The site on this acylphosphatase from Nitrospirota posed a mixed chemical problem. Exposed strand backbone offered hydrogen bonds, while hydrophobic side chains lay among charged ones on the strands and an adjoining helix. A binder had to cover the nonpolar surface without leaving polar groups buried and unpaired.

Target sequence: MPQIESIHIYVSGKVQGVGYRDFTQRRAADLQLKGYARNLADGRVEIEVEGERAKIEELVQSLRQGPPRSKVTAVDISWGPSSNRFHAFSIRS

Starting nanobody (VHH): QVQLAESGGGLVQPGGSLRLSCSASGGTFSRYNFGWYRQAPGKQRELVASIFHGDGGRTNYADSVKGRFTISRDNVEKRVYLEMNNLKPEDTAVYYCNANRFLRDYWGQGTQVTVSS

Predicted complex (target, then binder):
């Protein structure tokens, strides 16, 4: 059985107001990953996602590129214990 | 490239405490996230605690250890700690220090923790 892993992601750069959260939601859905994406007050996008490690790694590679209007300057990740608590990938405010 | 060495494991009675230490050398310590994993015989290795390099060192814990274990880091001494309190037989495992940056992982050799009366 594939093990469910959890990752916390912070994306820096020109990443708010450019469709970044919608881009993330679409990629996560395609990869059958669950979690959320939200804008932080400091200008970063915060993403928490659970799923198979290989699928999470694919998502992270897409996040480094981002949607066309974005300019990603950093992607910081922190693995965490999985709780299997998400039922979909959602956008939060 | 970072190299990790764990210490502080041993035999302890249920309800006891241990403090694991992980020394890190090579690389820039402050840029790494760290975690403690454990693996009991016949079980998959599991992440029990993690500490982020940024945002003041945000921590996360597995439900099975929350409230009993505390992860911390010392950027000056380049060490990571796991304080384990109220130990239970179920905590018996080899404990591994992990450093990660982006998608790359580095592992120590492990230290045995045995909780038995």
């Amino acid at each position: 059985m594939p093990q469910i892993e959890s990752i916390h992601i912070y994306v820096s750069g020109k990443v708010q107001g450019v469709g970044y959260r919608d881009f993330t939601q679409r990629r996560a859905a395609d990869l059958q990953l669950k979690g959320y994406a939200r804008n932080l007050a400091d200008g970063r996008v915060e993403i928490e996602v659970e799923g198979e490690r290989a699928k999470i790694e694919e998502l992270v590679q897409s996040l480094r590129q981002g949607p066309p209007r974005s300019k990603v300057t950093a992607v910081d990740i922190s693995w965490g214990p999985s709780s299997n608590r998400f039922h979909a990938f959602s956008i939060r405010s | 490239q970072v190299q990790l060495a764990e210490s502080g494991g041993g035999l302890v009675q249920p309800g006891g405490s241990l403090r694991l230490s992980c020394s890190a050398s090579g690389g820039t310590f402050s840029r790494y996230n760290f975690g403690w994993y454990r693996q009991a015989p016949g079980k998959q290795r599991e992440l029990v605690a993690s500490i982020f390099h940024g945002d003041g060192g945000r921590t996360n814990y597995a439900d099975s250890v929350k409230g009993r274990f505390t992860i911390s880091r010392d950027n000056v001494e380049k060490r990571v700690y796991l304080e384990m309190n109220n130990l239970k037989p179920e905590d018996t495992a080899v404990y591994y220090c992990n450093a990660n940056r982006f998608l790359r992982d580095y592992w120590g050799q492990g230290t045995q923790v045995t909780v038995s009366s």

Residues are numbered sequentially along each chain, not by an antibody scheme. All structures and binding changes described here were computed, and none was measured experimentally.

In the starting model, the nanobody's CDR1 and CDR2 met the target's strands, CDR3 reached the helix, and framework residues lay near target P81. Every substitution was made in the nanobody and compared with the current lead, initially this starting design.

## Round 1: Position 100

N100->A was predicted to be neutral, and the lead was unchanged. In CDR3, asparagine had only grazed target I77 and W79. Alanine lay against target R64 instead, but in a different binding pose, so this was more than a local exchange of contacts.

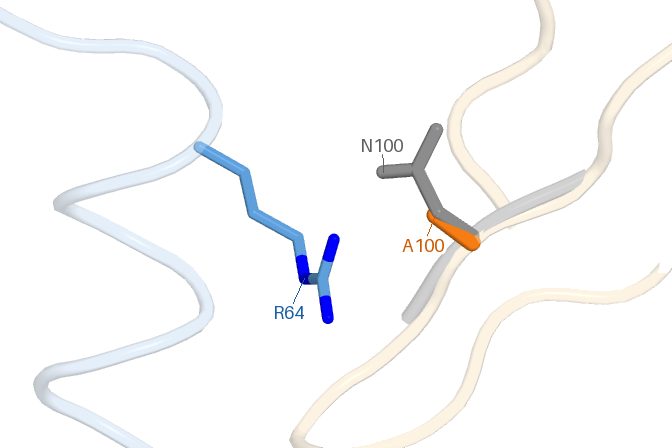
N100->A near target R64, with the old binder laid onto the new pose (old side chain gray, new orange, target residues blue). These views use one predicted model apiece and draw its polar contacts as dashes; a bond that most other predictions lack is treated as absent in the text.

## Round 2: Positions 100, 102 and 103

N100->D/F102->K/L103->F was computed to be unfavorable and was set aside. Binder F102 had rested against target V60, R64 and V75, and L103 against target E57 and I77. The variant could not be placed reliably. A lysine facing valines and an arginine was a plausible liability, though not separately tested.

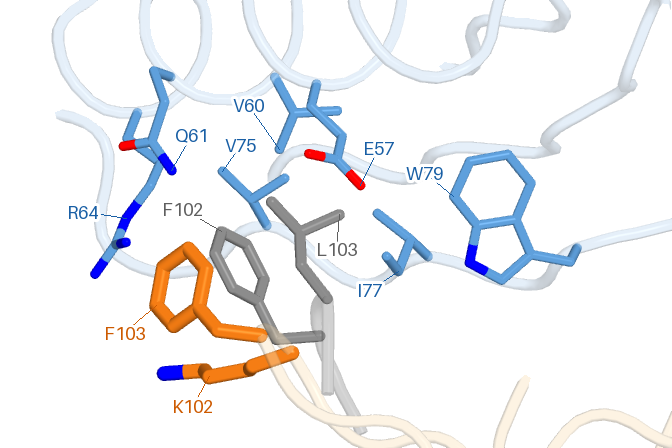
L103->F and F102->K, laid onto the earlier pose, near target E57, V60, R64 and I77.

## Round 3: Positions 55 and 103

D55->W/L103->W was predicted to be damaging and was not kept. It removed the salt bridge from D55 in CDR2 to target R44 and put a bulky ring in place of the CDR3 leucine. Either change might explain why no dependable pose emerged.

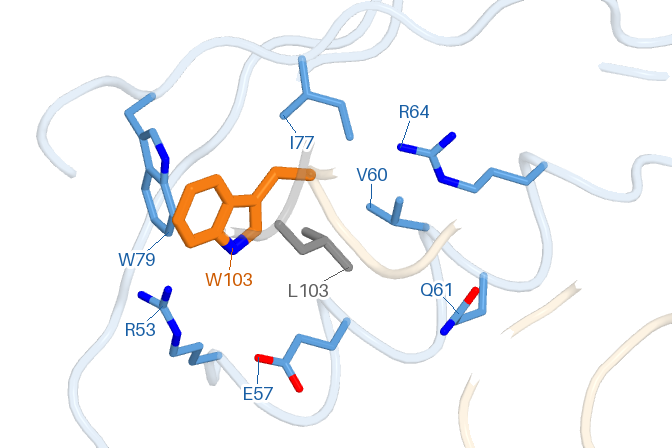
L103->W near target E57, V60, I77 and W79.

## Round 4: Position 33

N33->S was computed to be favorable and became the current lead. In CDR1, asparagine had hydrogen-bonded to the backbone of target I77 and lain against S78, whereas serine only brushed them. However, binder H53 gained contact with target D76. The smaller side chain may have let CDR2 settle closer.

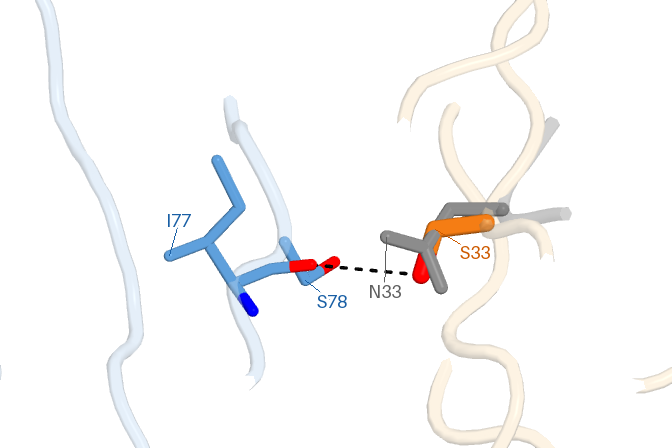
N33->S beside target I77 and S78.

## Round 5: Positions 58 and 102

For R58->D/F102->W, the prediction was strongly unfavorable, and the lead stood. R58 in CDR2 had contacted target H8 and Y10, hydrogen-bonding to the latter. Aspartate reversed its charge and shortened its reach, while tryptophan enlarged the ring facing target V60. The resulting pose was too uncertain to apportion blame.

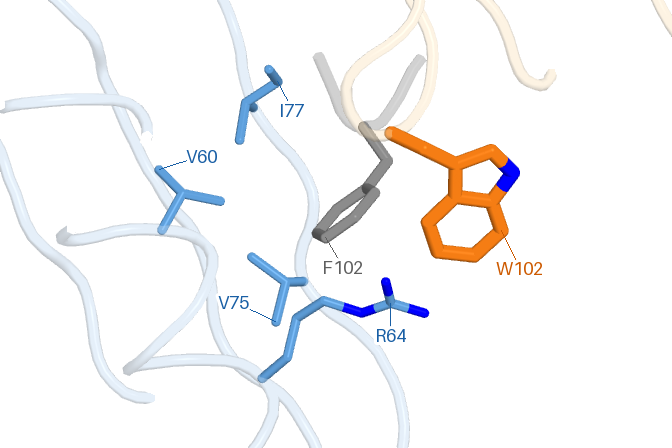
F102->W, laid onto the earlier pose, near target V60, R64 and V75.

## Round 6: Positions 58 and 105

R58->K/D105->E was predicted to be highly advantageous, and both substitutions joined the lead. Lysine kept the hydrogen bond to target Y10, although arginine's packing against H8 and Y10 disappeared. In CDR3, glutamate preserved the salt bridge to target R53. Its extra methylene may have eased that pairing, but the contacts did not explain so large a gain.

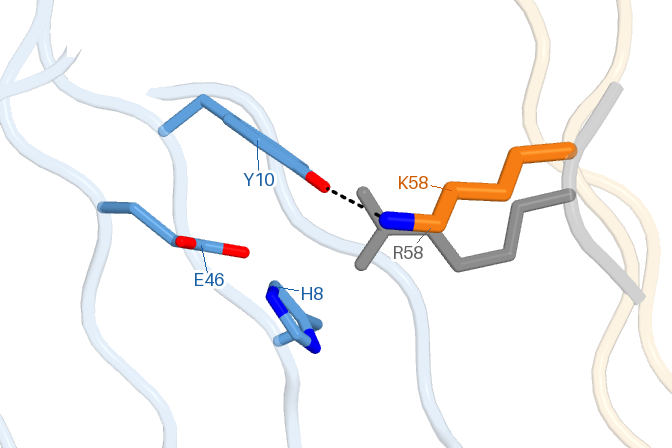
R58->K near target H8, Y10 and E46.

## Round 7: Positions 103 and 105

L103->A/E105->D was computed to be very unfavorable and was discarded. Leucine had covered target E57, V60 and I77, and glutamate had paired with target R53. Shortening both probably weakened CDR3's hold on the helix, although no trustworthy pose was available to show this.

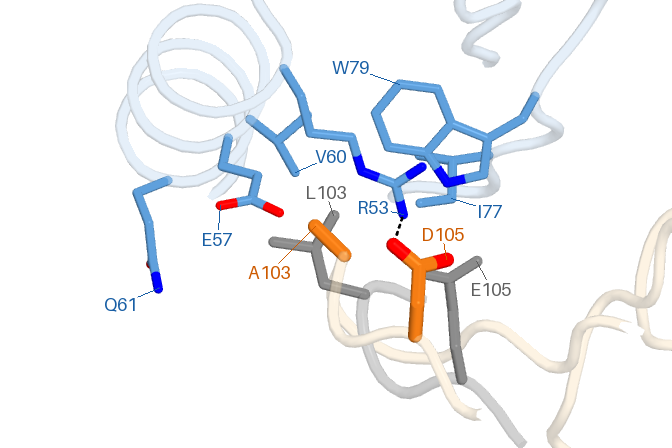
L103->A and E105->D near target R53, E57, V60 and I77.

## Round 8: Positions 55 and 103

D55->V/L103->F was predicted to be severely damaging, leaving the lead in place. Valine could not form a salt bridge with target R44, and a rigid phenyl ring may have fitted poorly where leucine met target V60 and I77. As in round 3, altering both positions left the binding mode unresolved.

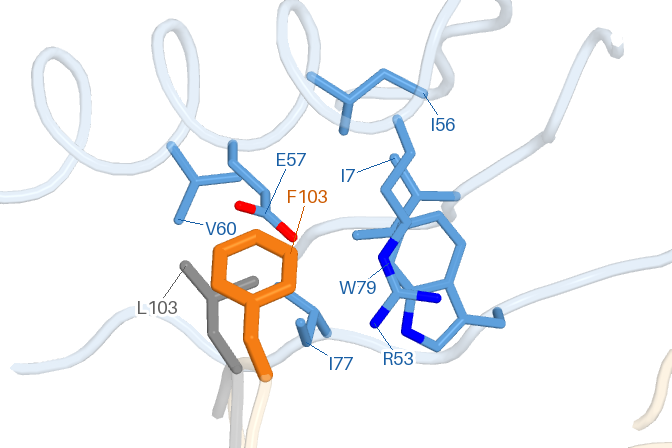
L103->F near target E57, V60, I77 and W79.

## Round 9: Position 50

S50->A was computed to be unfavorable, so serine stayed. This CDR2 residue had hydrogen-bonded to the backbone of target W79, which alanine merely skimmed. Binder N60 gained contact with target P81, while binder L103 lost target I77. Since only a hydroxyl was removed, its hydrogen bond probably helped position the nanobody along the strand.

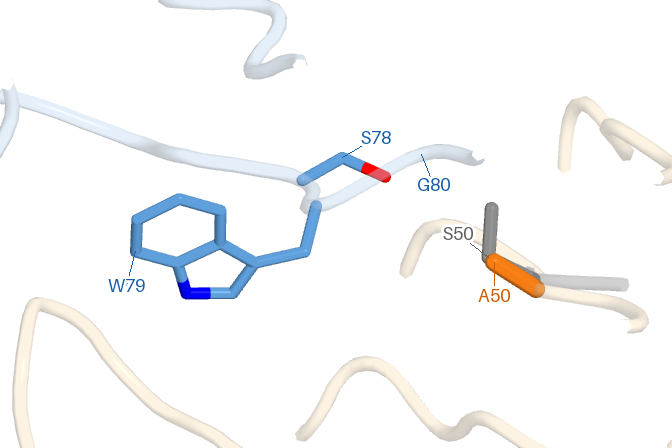
S50->A beside target S78, W79 and G80.

## Round 10: Positions 55, 100 and 103

D55->Y/N100->E/L103->I was predicted to be highly damaging and was dropped. The charge that paired with target R44 was lost, a new charge replaced the asparagine near target I77 and W79, and leucine's branch point moved toward the backbone. Without a credible pose, these effects could not be separated.

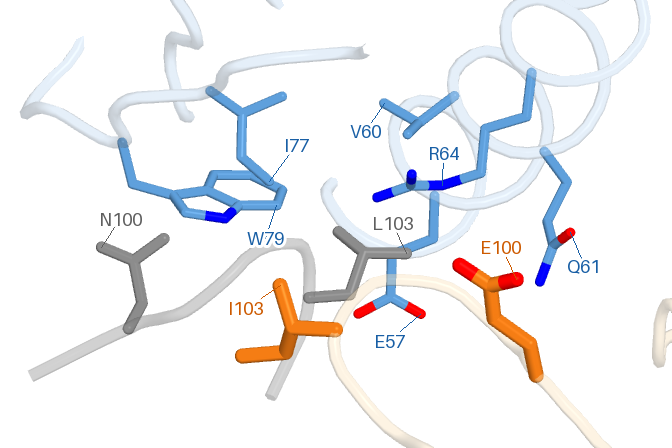
L103->I and N100->E near target E57, V60, I77 and W79.

## Round 11: Positions 50, 52 and 105

S50->K/F52->K/E105->Y proved strongly unfavorable in the computation and went no further. F52 in CDR2 had spanned target Y10, D76, I77 and S78. Replacing that ring, the hydroxyl bonded to target W79 and the acid paired with target R53 disturbed several contacts at once, and the complex could not be modelled with confidence.

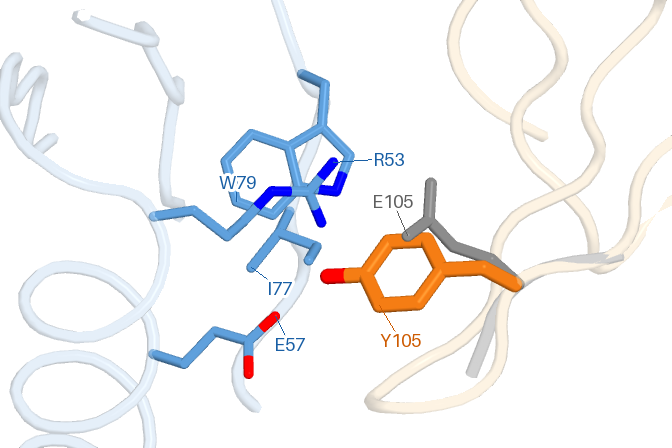
E105->Y, laid onto the earlier pose, near target R53, E57 and W79.

## Round 12: Positions 33, 52 and 103

S33->A/F52->Y/L103->K was predicted to be very damaging, and the lead remained. Serine had made only slight contact with target I77. Tyrosine added a hydroxyl to the ring lying across the strands, and lysine brought charge toward target V60 and I77. Burying either polar group could have been costly, but the pose was indeterminate.

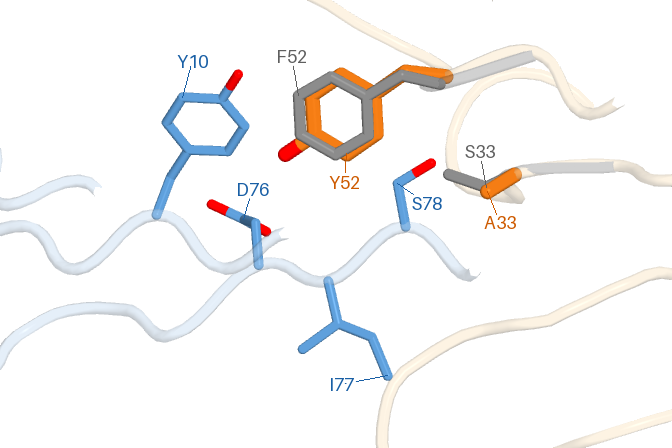
F52->Y and S33->A, laid onto the earlier pose, near target Y10, D76, I77 and S78.

## Round 13: Position 102

F102->W alone was computed to be unfavorable and was not adopted. Tryptophan met the same target residues as phenylalanine: V60, R64 and V75. The contacts thus left the loss unexplained, though the larger indole may have fitted less snugly.

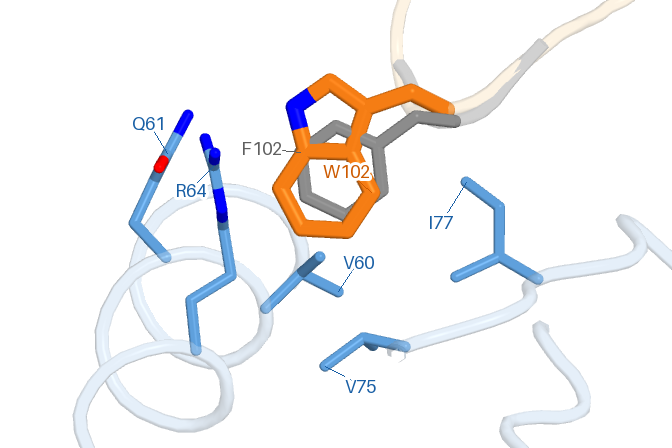
F102->W near target V60, R64 and V75.

## Round 14: Positions 54, 58 and 104

G54->L/K58->R/R104->E was predicted to be advantageous and became the current lead. In CDR2, leucine reached target D76, where glycine had made no lasting contact, and arginine added packing to the hydrogen bond with target Y10. Position 104 in CDR3 had no consistent partner before or after.

Elsewhere, binder S33 hydrogen-bonded to the backbone of target I77 and binder N100 settled against target W79, while binder L103 left I77. Fuller coverage of the strands may have helped, but no substitution could be credited individually.

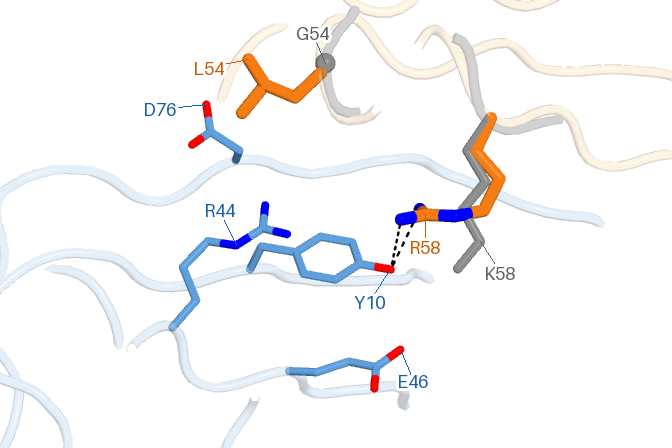
K58->R and G54->L near target Y10, R44 and D76.

## Round 15: Position 53

H53->F was computed to be strongly unfavorable, and histidine was retained. This CDR2 residue had both lain against target D76 and hydrogen-bonded to it. Phenylalanine offered a ring but no donor, and gave no reliable pose, suggesting that the carboxylate needed a polar partner.

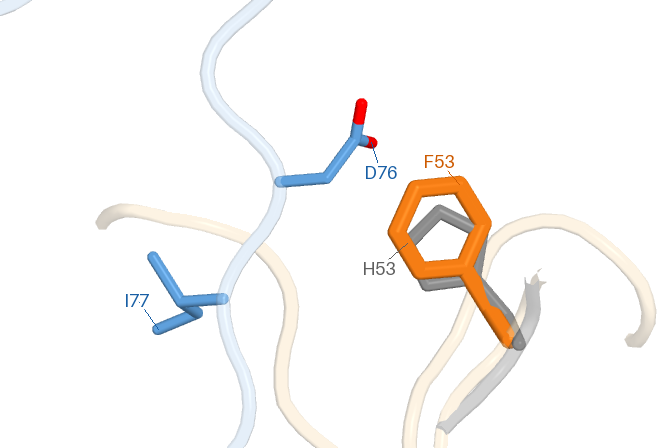
H53->F, laid onto the earlier pose, near target D76 and I77.

## Round 16: Positions 102 and 103

F102->W/L103->K was predicted to be damaging and did not displace the lead. Tryptophan kept target V60 and R64 and added E57 and Q61, but lost V75. Lysine gave up leucine's contacts with target E57 and V60 and only grazed Q61, forming no salt bridge with E57 to compensate.

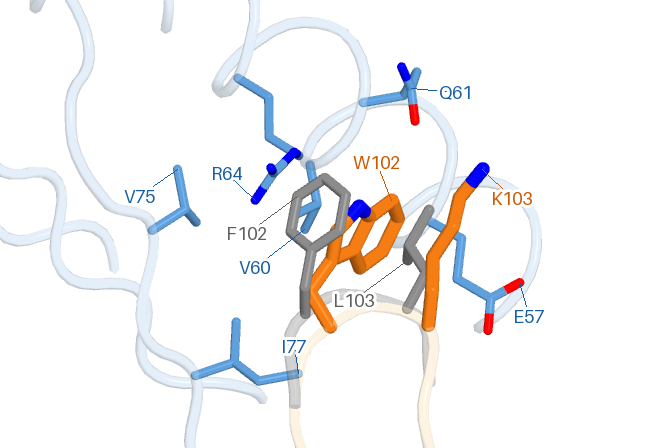
F102->W and L103->K near target E57, V60, Q61 and R64.

## Round 17: Positions 50, 53 and 102

S50->T/H53->N/F102->L was computed to be highly unfavorable and was rejected. Threonine and asparagine could in principle still hydrogen-bond to target W79 and D76, and leucine remained nonpolar opposite target V60. Yet no convincing pose formed, suggesting that shape mattered at one or more of these positions.

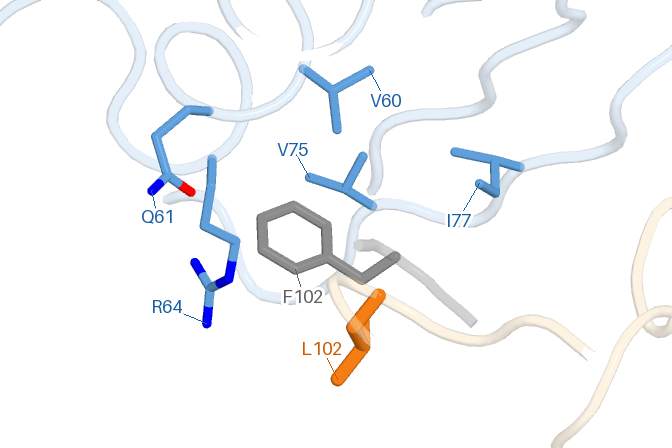
F102->L, laid onto the earlier pose, near target V60, R64 and V75.

## Round 18: Positions 54, 58 and 105

L54->G/R58->K/E105->D was predicted to be severely damaging and was not carried forward. Glycine lost contact with target D76, and lysine scarcely reached target Y10. Aspartate still paired with target R53, but binder N100 lost target W79, and binder L103 lost target E57 and V60. Keeping the salt bridge was apparently not enough to preserve the surrounding packing.

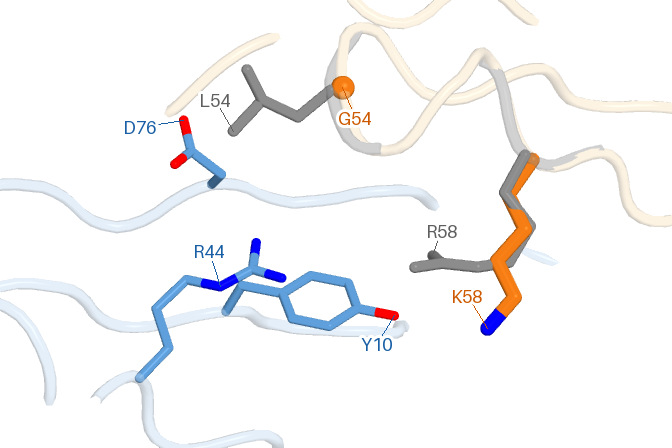
R58->K and L54->G near target Y10, R44 and D76.

## What the predictions favored

The best design overall came from round 14 and carried N33->S/G54->L/R104->E/D105->E. Its modelled interface was confident, and it was predicted to bind far better than the starting nanobody.

Final sequence: QVQLAESGGGLVQPGGSLRLSCSASGGTFSRYSFGWYRQAPGKQRELVASIFHLDGGRTNYADSVKGRFTISRDNVEKRVYLEMNNLKPEDTAVYYCNANRFLEEYWGQGTQVTVSS

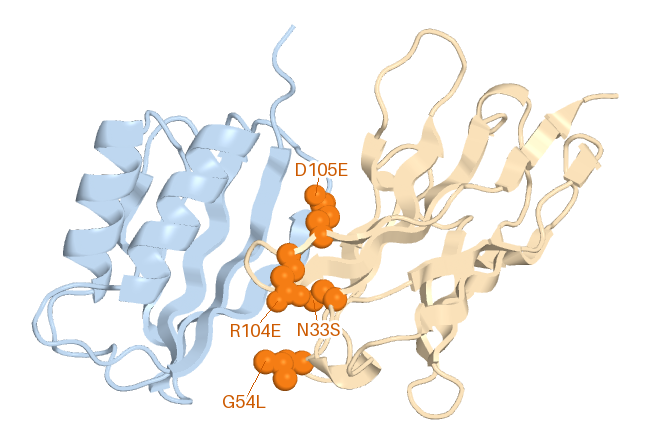
The final complex, with the target pale blue, the binder pale orange and side chains that differ from the start as orange spheres.

Along the strands, the predictions favored small hydroxyl side chains at binder positions 33 and 50, bonded to the backbone of target I77 and W79. Binder F52 provided a flat nonpolar cover, and binder H53 a hydrogen-bonding ring for target D76, with binder L54 alongside. Binder D55 paired with target R44, and binder R58 engaged target Y10, although lysine also served in one lead. Framework L47 and A62 covered the region around target P81 but were never varied.

At the helix, the preferred binder residues were phenylalanine at 102, against target V60, R64 and V75, leucine at 103, against target E57 and V60, and glutamate at 105, paired with target R53.

Single substitutions argued against removing the hydroxyl at 50, putting phenylalanine at 53 or enlarging 102 to tryptophan. Replacing F52, D55 or L103, or shortening E105, was also predicted to be unfavorable, but only in combinations, so those cautions were less certain.